Client: The target is a Streptomyces terpene synthase family protein: MPVNDLGISSPGRIHPRVDQIGSRLEVWAVRTGLAGGAVQRARLRAAGFHRMAARMIPDAPAADVERLAQWITVLFHFDDEQDEGPMGRSETVVSDTYAALTAVIEGRPPHTRRASPPVITAVAGLWPATAFGMSQEWRHRFRDHLHRHRDAFLTQIAHRPHGTAPTAPHLTPEAASRCCSPST

My starting minibinder is: MPPLTPEEFRDALADKAMRLFRQIVQSVFFGDPDPDDDDDELADPKADWFRDFLEAYRRWKSA

Modelled complex:
């Protein structure tokens, strides 16, 4: 019987250690910096990623459910950075971030000495166990999917109706023009 | 191809995230599966958890 039929689509089935996994997930998110503030912790708790993972693979070992929940957290939080930070405004930041992620999954050292953003830190910690025993073809496909995800970000930035504007109310187009007149 | 609306861009981004997610799910639970089978996933028996993932993604992005 296929594993998908046994676990993923079974309503009401859930891994028995789901609450323990949820507690460990929150600790992990704080340690990696993905939940670095009260808003992000509240969003994590409300999202229920541990329950989602526990329903998807309810018969898997608890460690596998936990790792899946951690990846879900990374993916959702990573995409959330598009609206809250430079990832949503700057093609260069997107390109640099995905270059760093590519270096992690290919085992190359990062080309910066600055502290890694939380999402890169989290992926670096997750990658060895995730990729262990996987074929080179699987690794190449993961990289290709990662790059398609990067390209979707770049496309979204390029097709915005307006460029990213600061949320600060004191910045106006006239004031910005005067400020840039002396130098840019 | 015609330009995508903002909603269509968000859906396309969610689809790319779902493909990464499926590969991760495969590695955690199934080993090294044949990844060529995932190009048209909306008719897949796994569509229920993909729909749940996409709805969670939209809620997360709108919060």
């Amino acid at each position: 019987m296929p594993v998908n039929d046994l676990g993923i689509s079974s309503p009401g089935r859930i891994h028995p250690r789901v609450d323990q996994i949820g507690s460990r997930l929150e600790v992990w998110a704080v340690r990696t910096g993905l939940a670095g503030g009260a808003v992000q912790r509240a969003r994590l708790r409300a999202a229920g990623f541990h329950r989602m993972a526990a329903r998807m693979i309810p018969d898997a070992p608890a460690a596998d459910v936990e790792r899946l929940a951690q990846w879900i957290t990374v993916l959702f939080h990573f995409d959330d950075e598009q609206d809250e930070g430079p990832m949503g405004r700057s093609e260069t930041v997107v390109s640099d971030t995905y270059a760093a992620l590519t270096a992690v999954i290919e085992g190359r050292p990062p080309h910066t000495r600055r502290a890694s953003p939380p999402v890169i830190t989290a992926v670096a910690g997750l990658w060895p166990a995730t990729a262990f025993g996987m074929s080179q073809e699987w690794r190449h496909r993961f990289r290709d999917h990662l790059h398609r995800h990067r390209d979707a970000f770049l496309t979204q930035i390029a097709h915005r109706p307006h460029g990213t504007a600061p949320t600060a109310p004191h910045l106006t187009p006239e004031a910005a023009s005067r400020c840039c007149s002396p130098s840019t | 191809m015609p330009p995508l609306t903002p909603e269509e861009f968000r859906d396309a981004l969610a689809d790319k995230a779902m493909r990464l997610f499926r590969q991760i799910v495969q590695s955690v639970f199934f080993g090294d599966p044949d990844p060529d089978d995932d190009d048209d996933e909306l008719a897949d028996p796994k569509a229920d958890w993909f729909r749940d993932f996409l709805e969670a993604y939209r809620r997360w992005k709108s919060a």

Consultant: All structures and binding effects here are model predictions, not experimental findings.

Client: Is the A17->G + K61->R design worth synthesizing for tighter binding?

Consultant: Probably not; predicted binding looks unchanged. The substitutions sit in the binder's first and second helices, respectively, but neither version docks convincingly enough to interpret contacts. The starting design remains the reference, meaning the best so far.

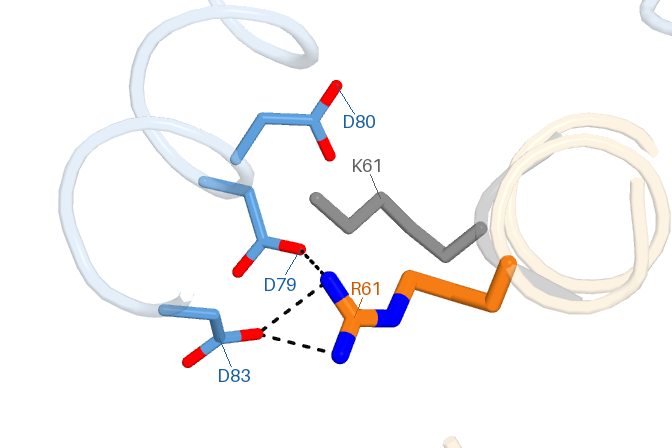
K61->R near target D79, D80 and D83, with the old binder overlaid on the new pose (old side chain gray, new orange, target residues blue). These views use one predicted model apiece and draw its polar contacts as dashes; the text goes by what most predictions agree on, which may be fewer bonds.

Client: Does F53->R + L54->M compromise binding?

Consultant: No, it's a large predicted improvement and becomes the reference. The binder now has a credible pose, with R53 on its second helix against target M52, and M54 against target F76 and D79. Flexible methionine may suit that mixed surface, but neither substitution can be credited alone.

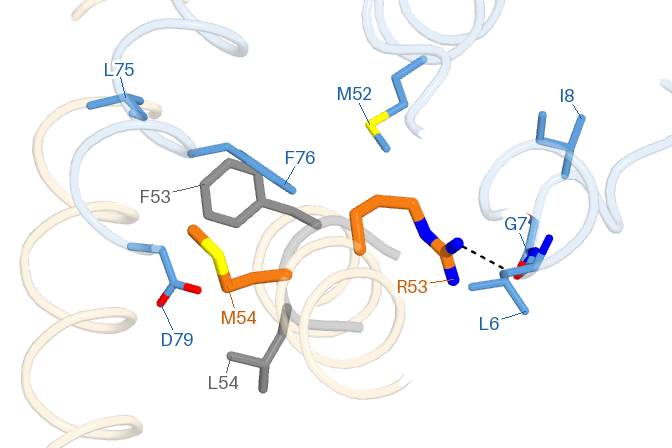
F53->R + L54->M with target residues including M52, F76 and D79.

Client: What consequence does K46->L have?

Consultant: Predicted binding becomes stronger, so L46 carries forward. Both side chains, on the second helix, lie against target M56, and leucine is plausibly the better partner for a hydrophobic methionine. Binder F29 also gains contact with target L6, and binder K61 forms a salt bridge to target D83.

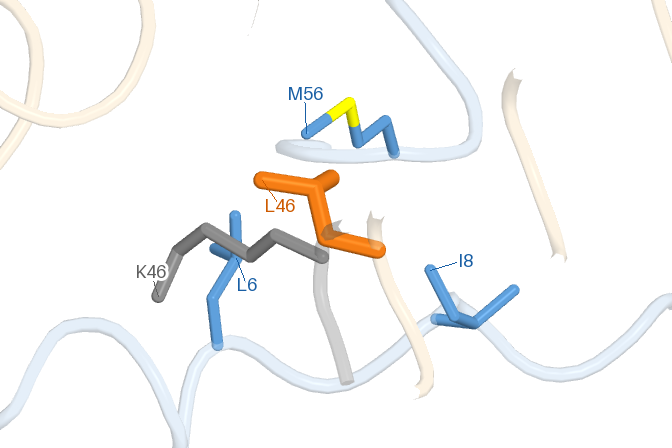
K46->L with target L6, I8 and M56.

Client: Does W49->Q sacrifice binding strength?

Consultant: No, predicted strength improves, and Q49 joins the reference. On the second helix, tryptophan covers target I8, M52 and M56, whereas glutamine only grazes M56. Binder R53 and Y57 now reach target I8 and L6, respectively, though binder R10, V25 and F29 lose contacts. Removing bulk may let the helix settle differently, but the contacts don't clearly explain the gain.

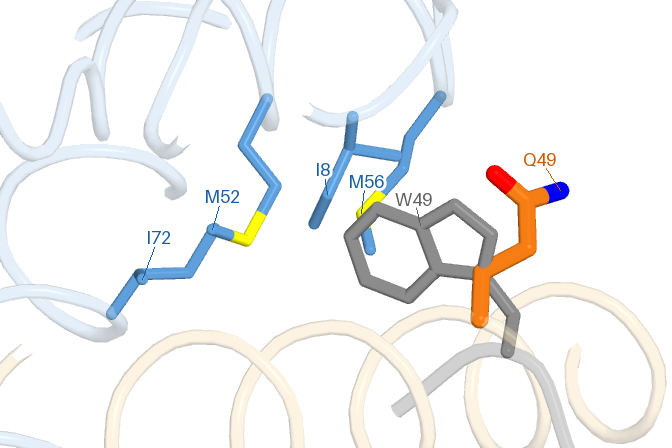
W49->Q with target I8, M52, M56 and I72.

Client: How would you characterise the outcome of W60->D?

Consultant: Binding is predicted to be impaired, so W60 stays. Near the end of the second helix, its ring rests against target L6, R43 and A46, while aspartate finds no lasting partner. Binder R53 and Y57 also lose their new contacts. The patch seems to favor a broad ring over a small acid, even with arginine nearby.

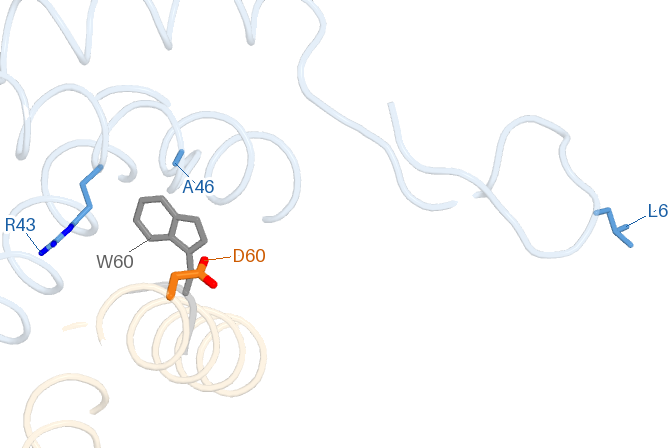
W60->D with target L6, R43 and A46.

Client: Does R19->A + R58->I bind more tightly or more loosely than the reference?

Consultant: More loosely, the predictions say, so the reference stands. Binder position 19, on the first helix, touches target H145 either way. On the second, I58 still meets target D79 but cannot form arginine's salt bridge, and binder M54 loses contact with D79. The missing charge pair is a plausible cause, though not isolated.

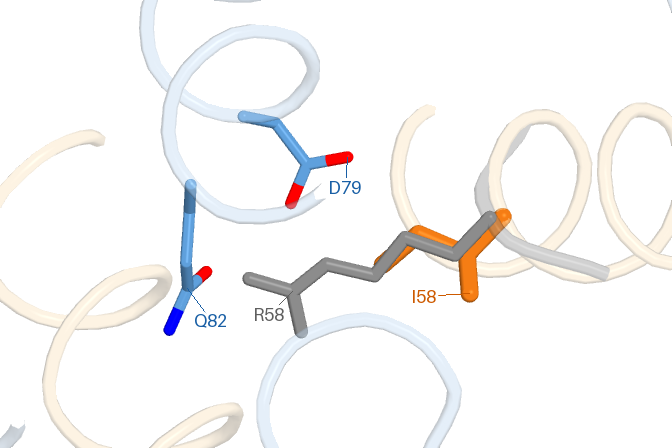
R58->I with target D79 and Q82.

Client: Is P6->R + A17->S worth making?

Consultant: Probably not; computed binding is about the same, so neither is kept. On the first helix, R6 bridges to target D83, where proline has no stable contact, and S17 hydrogen-bonds to target H149, which alanine only brushes. The binder's loop gains contacts too. However, R6 approaches positively charged target R160, and binder K61 loses its D83 bridge, so the effects may cancel.

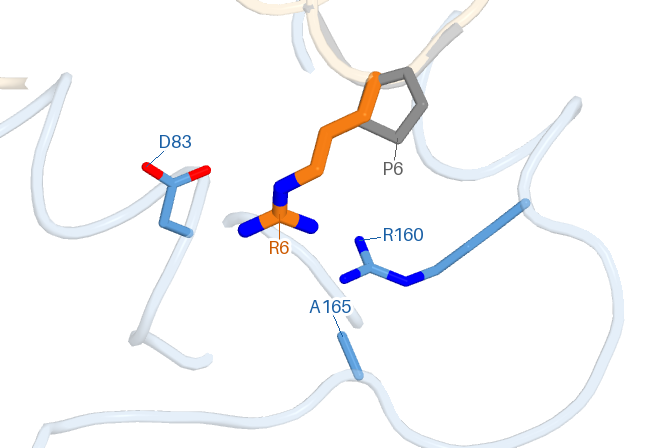
P6->R with target D83, R160 and A165.

Client: Does F9->L + Y57->T compromise binding?

Consultant: Yes, the predicted loss is large, and both aromatics stay. On the first helix, L9 keeps target Q156 and H159 but loses T155. On the second, Y57 spans target L6, A47, F49, F76 and D80, hydrogen-bonding to D80; threonine reaches only F76. Binder Q23 and W60 also lose contacts. Threonine looks too short for this site, although either substitution could contribute.

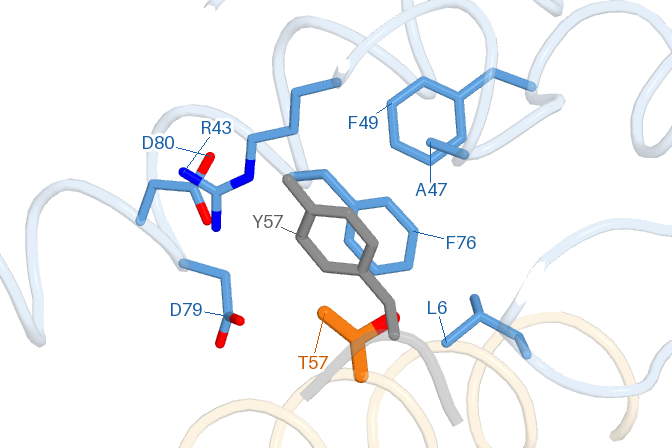
Y57->T with target residues including A47, F49, F76 and D80.

Client: What does R10->K + P33->I do to binding?

Consultant: It strengthens it in the predictions, giving a new reference. On the first helix, R10 only skims target Q82 and D83, whereas K10 rests against Q82 and bridges to D83, which binder K61 gives up. In the loop, I33 loses proline's faint contacts with target M134 and W138, but binder F30 and P35 gain target M134, and binder D36 hydrogen-bonds to target S135. Better charge pairing, a reseated loop or both could be responsible.

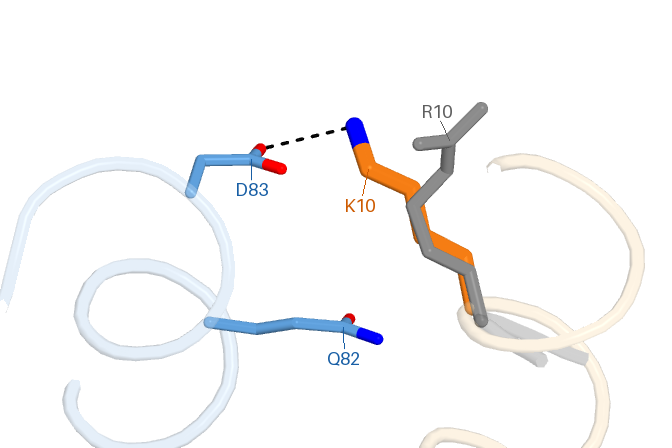
R10->K with target Q82 and D83.

Client: Does D34->P sacrifice strength?

Consultant: Yes, predicted strength drops, so D34 stays. This loop aspartate has no persistent target contact, and proline merely brushes target R141. Although binder K61 regains target D83, binder F30 and P35 leave target M134, and binder S27 loses its hydrogen bond to target R67. Proline's constrained backbone may reshape the loop unfavorably.

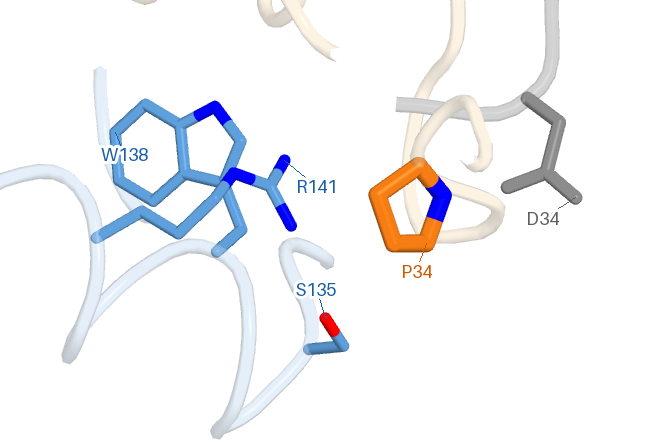
D34->P with target S135, W138 and R141.

Client: How would you describe the outcome of F9->L + L13->F?

Consultant: Predicted binding is essentially unchanged, and so is the reference. On the first helix, F13 adds target F78 and A152 to leucine's partners Q82, H149 and F153. L9 loses target T155 but keeps H159 and makes a backbone hydrogen bond with Q156. Its tolerance here points toward Y57->T as the earlier culprit, unless F13 is compensating.

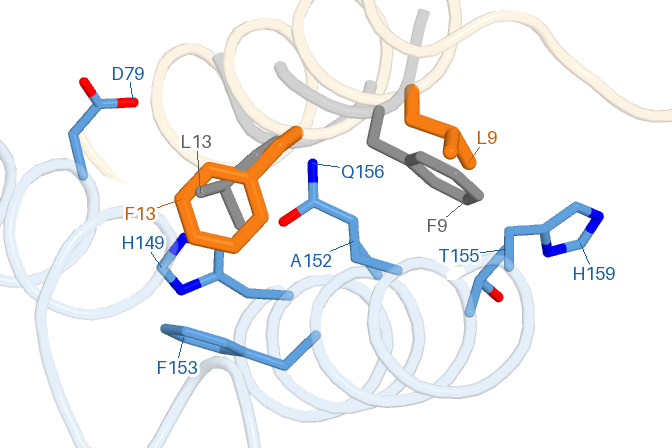
F9->L + L13->F with target residues including H149, F153, Q156 and H159.

Client: Is L13->Q + I24->V tighter or looser?

Consultant: Neither; it's predicted to bind about as well and isn't kept. Q13 trades target H149 for A152 and adds a hydrogen bond to Q82. Further along the first helix, the smaller V24 retains target W71 but loses F142. The new polar bond may offset the lost hydrophobic contact.

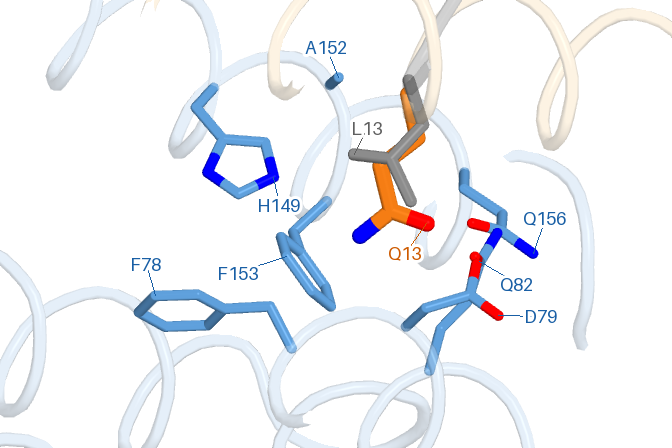
L13->Q with target residues including Q82, H149, A152 and F153.

Client: Is R19->P + Q26->K worth synthesizing?

Consultant: No, it's predicted to bind worse, so the reference holds. Binder position 19 still touches target H145, but K26 loses glutamine's hydrogen bond to target W138. Binder Q23 also loses its packing against H145, and binder D36 its bond to the W138 backbone. Proline may distort the first helix, though its effect can't be separated from lysine's.

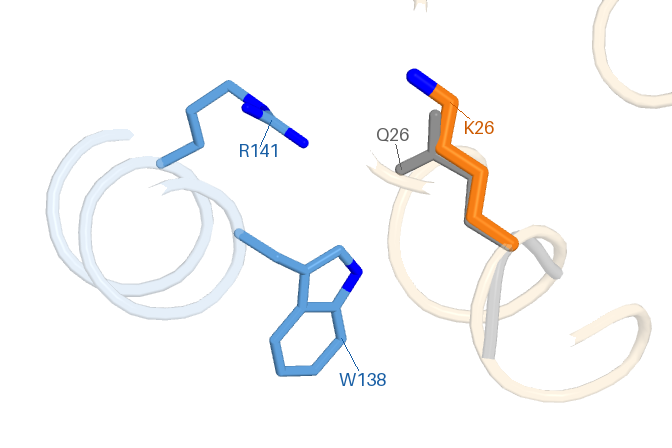
Q26->K with target W138 and R141.

Client: Does K10->E compromise binding?

Consultant: Yes, severely in the predictions, so K10 stays. Glutamate loses both the contact with target Q82 and the bridge to D83. The pose shifts, and binder L13 and D36 lose contacts while binder F50 and K61 gain some. Repulsion from target D83 is a likely cause, since arginine and lysine are both accommodated here.

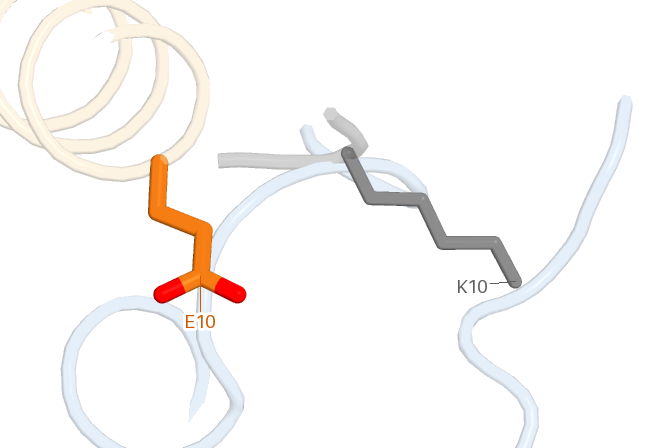
K10->E with the old binder overlaid on the new pose and no target residue close enough to draw.

Client: What consequence does V28->I have?

Consultant: Essentially none is predicted, so V28 stays. Late in the first helix, isoleucine keeps valine's contact with target D64 and extends to L68. Binder K61 regains target D83, while binder D36 loses its bond to the target W138 backbone. The extra carbon seems to fit without helping.

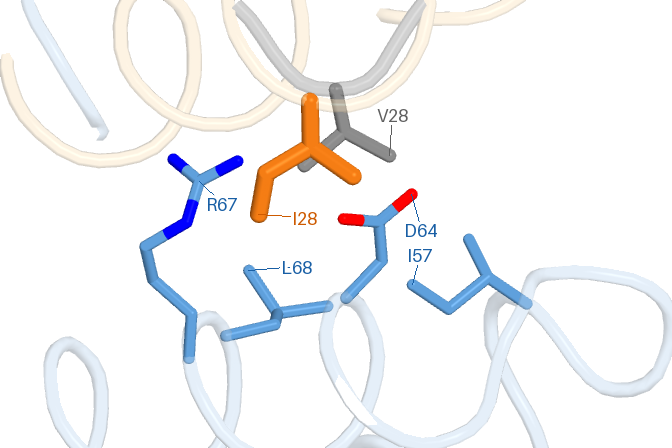
V28->I with target I57, D64, R67 and L68.

Client: Which design is best overall?

Consultant: The one carrying R10->K + P33->I + K46->L + W49->Q + F53->R + L54->M, predicted to bind far better than the start, with a well-defined interface: MPPLTPEEFKDALADKAMRLFRQIVQSVFFGDIDPDDDDDELADPLADQFRDRMEAYRRWKSA

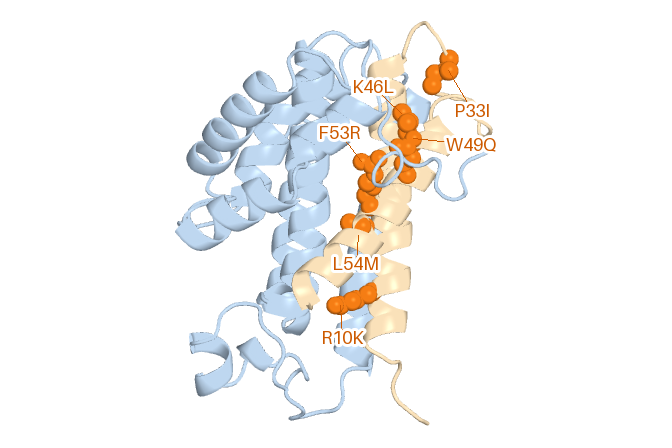
The final complex, with the target pale blue, the binder pale orange and side chains that differ from the start as orange spheres.

Client: What does this target want from a binder?

Consultant: The predictions favor a hydrophobic center with polar partners around it. Binder L20, F21, I24 and F50 cover the target surface that includes W71, L75, F76 and F142, though of these only I24 is varied. Binder Q23, Q26 and D36 hydrogen-bond around target W138. The second helix does best with L46, glutamine rather than tryptophan at 49, the R53 and M54 pair, and large aromatics at 57 and 60. Positive side chains at binder 10, 58 and 61 complement target D79, D80 and D83. Binder positions 13 and 28 appear more permissive.

The predictions argue against acids at binder 10 or 60 and proline at 34. Less certainly, because they come from paired substitutions, they disfavor shrinking Y57, removing R58's charge, replacing Q26 with lysine or putting proline at 19.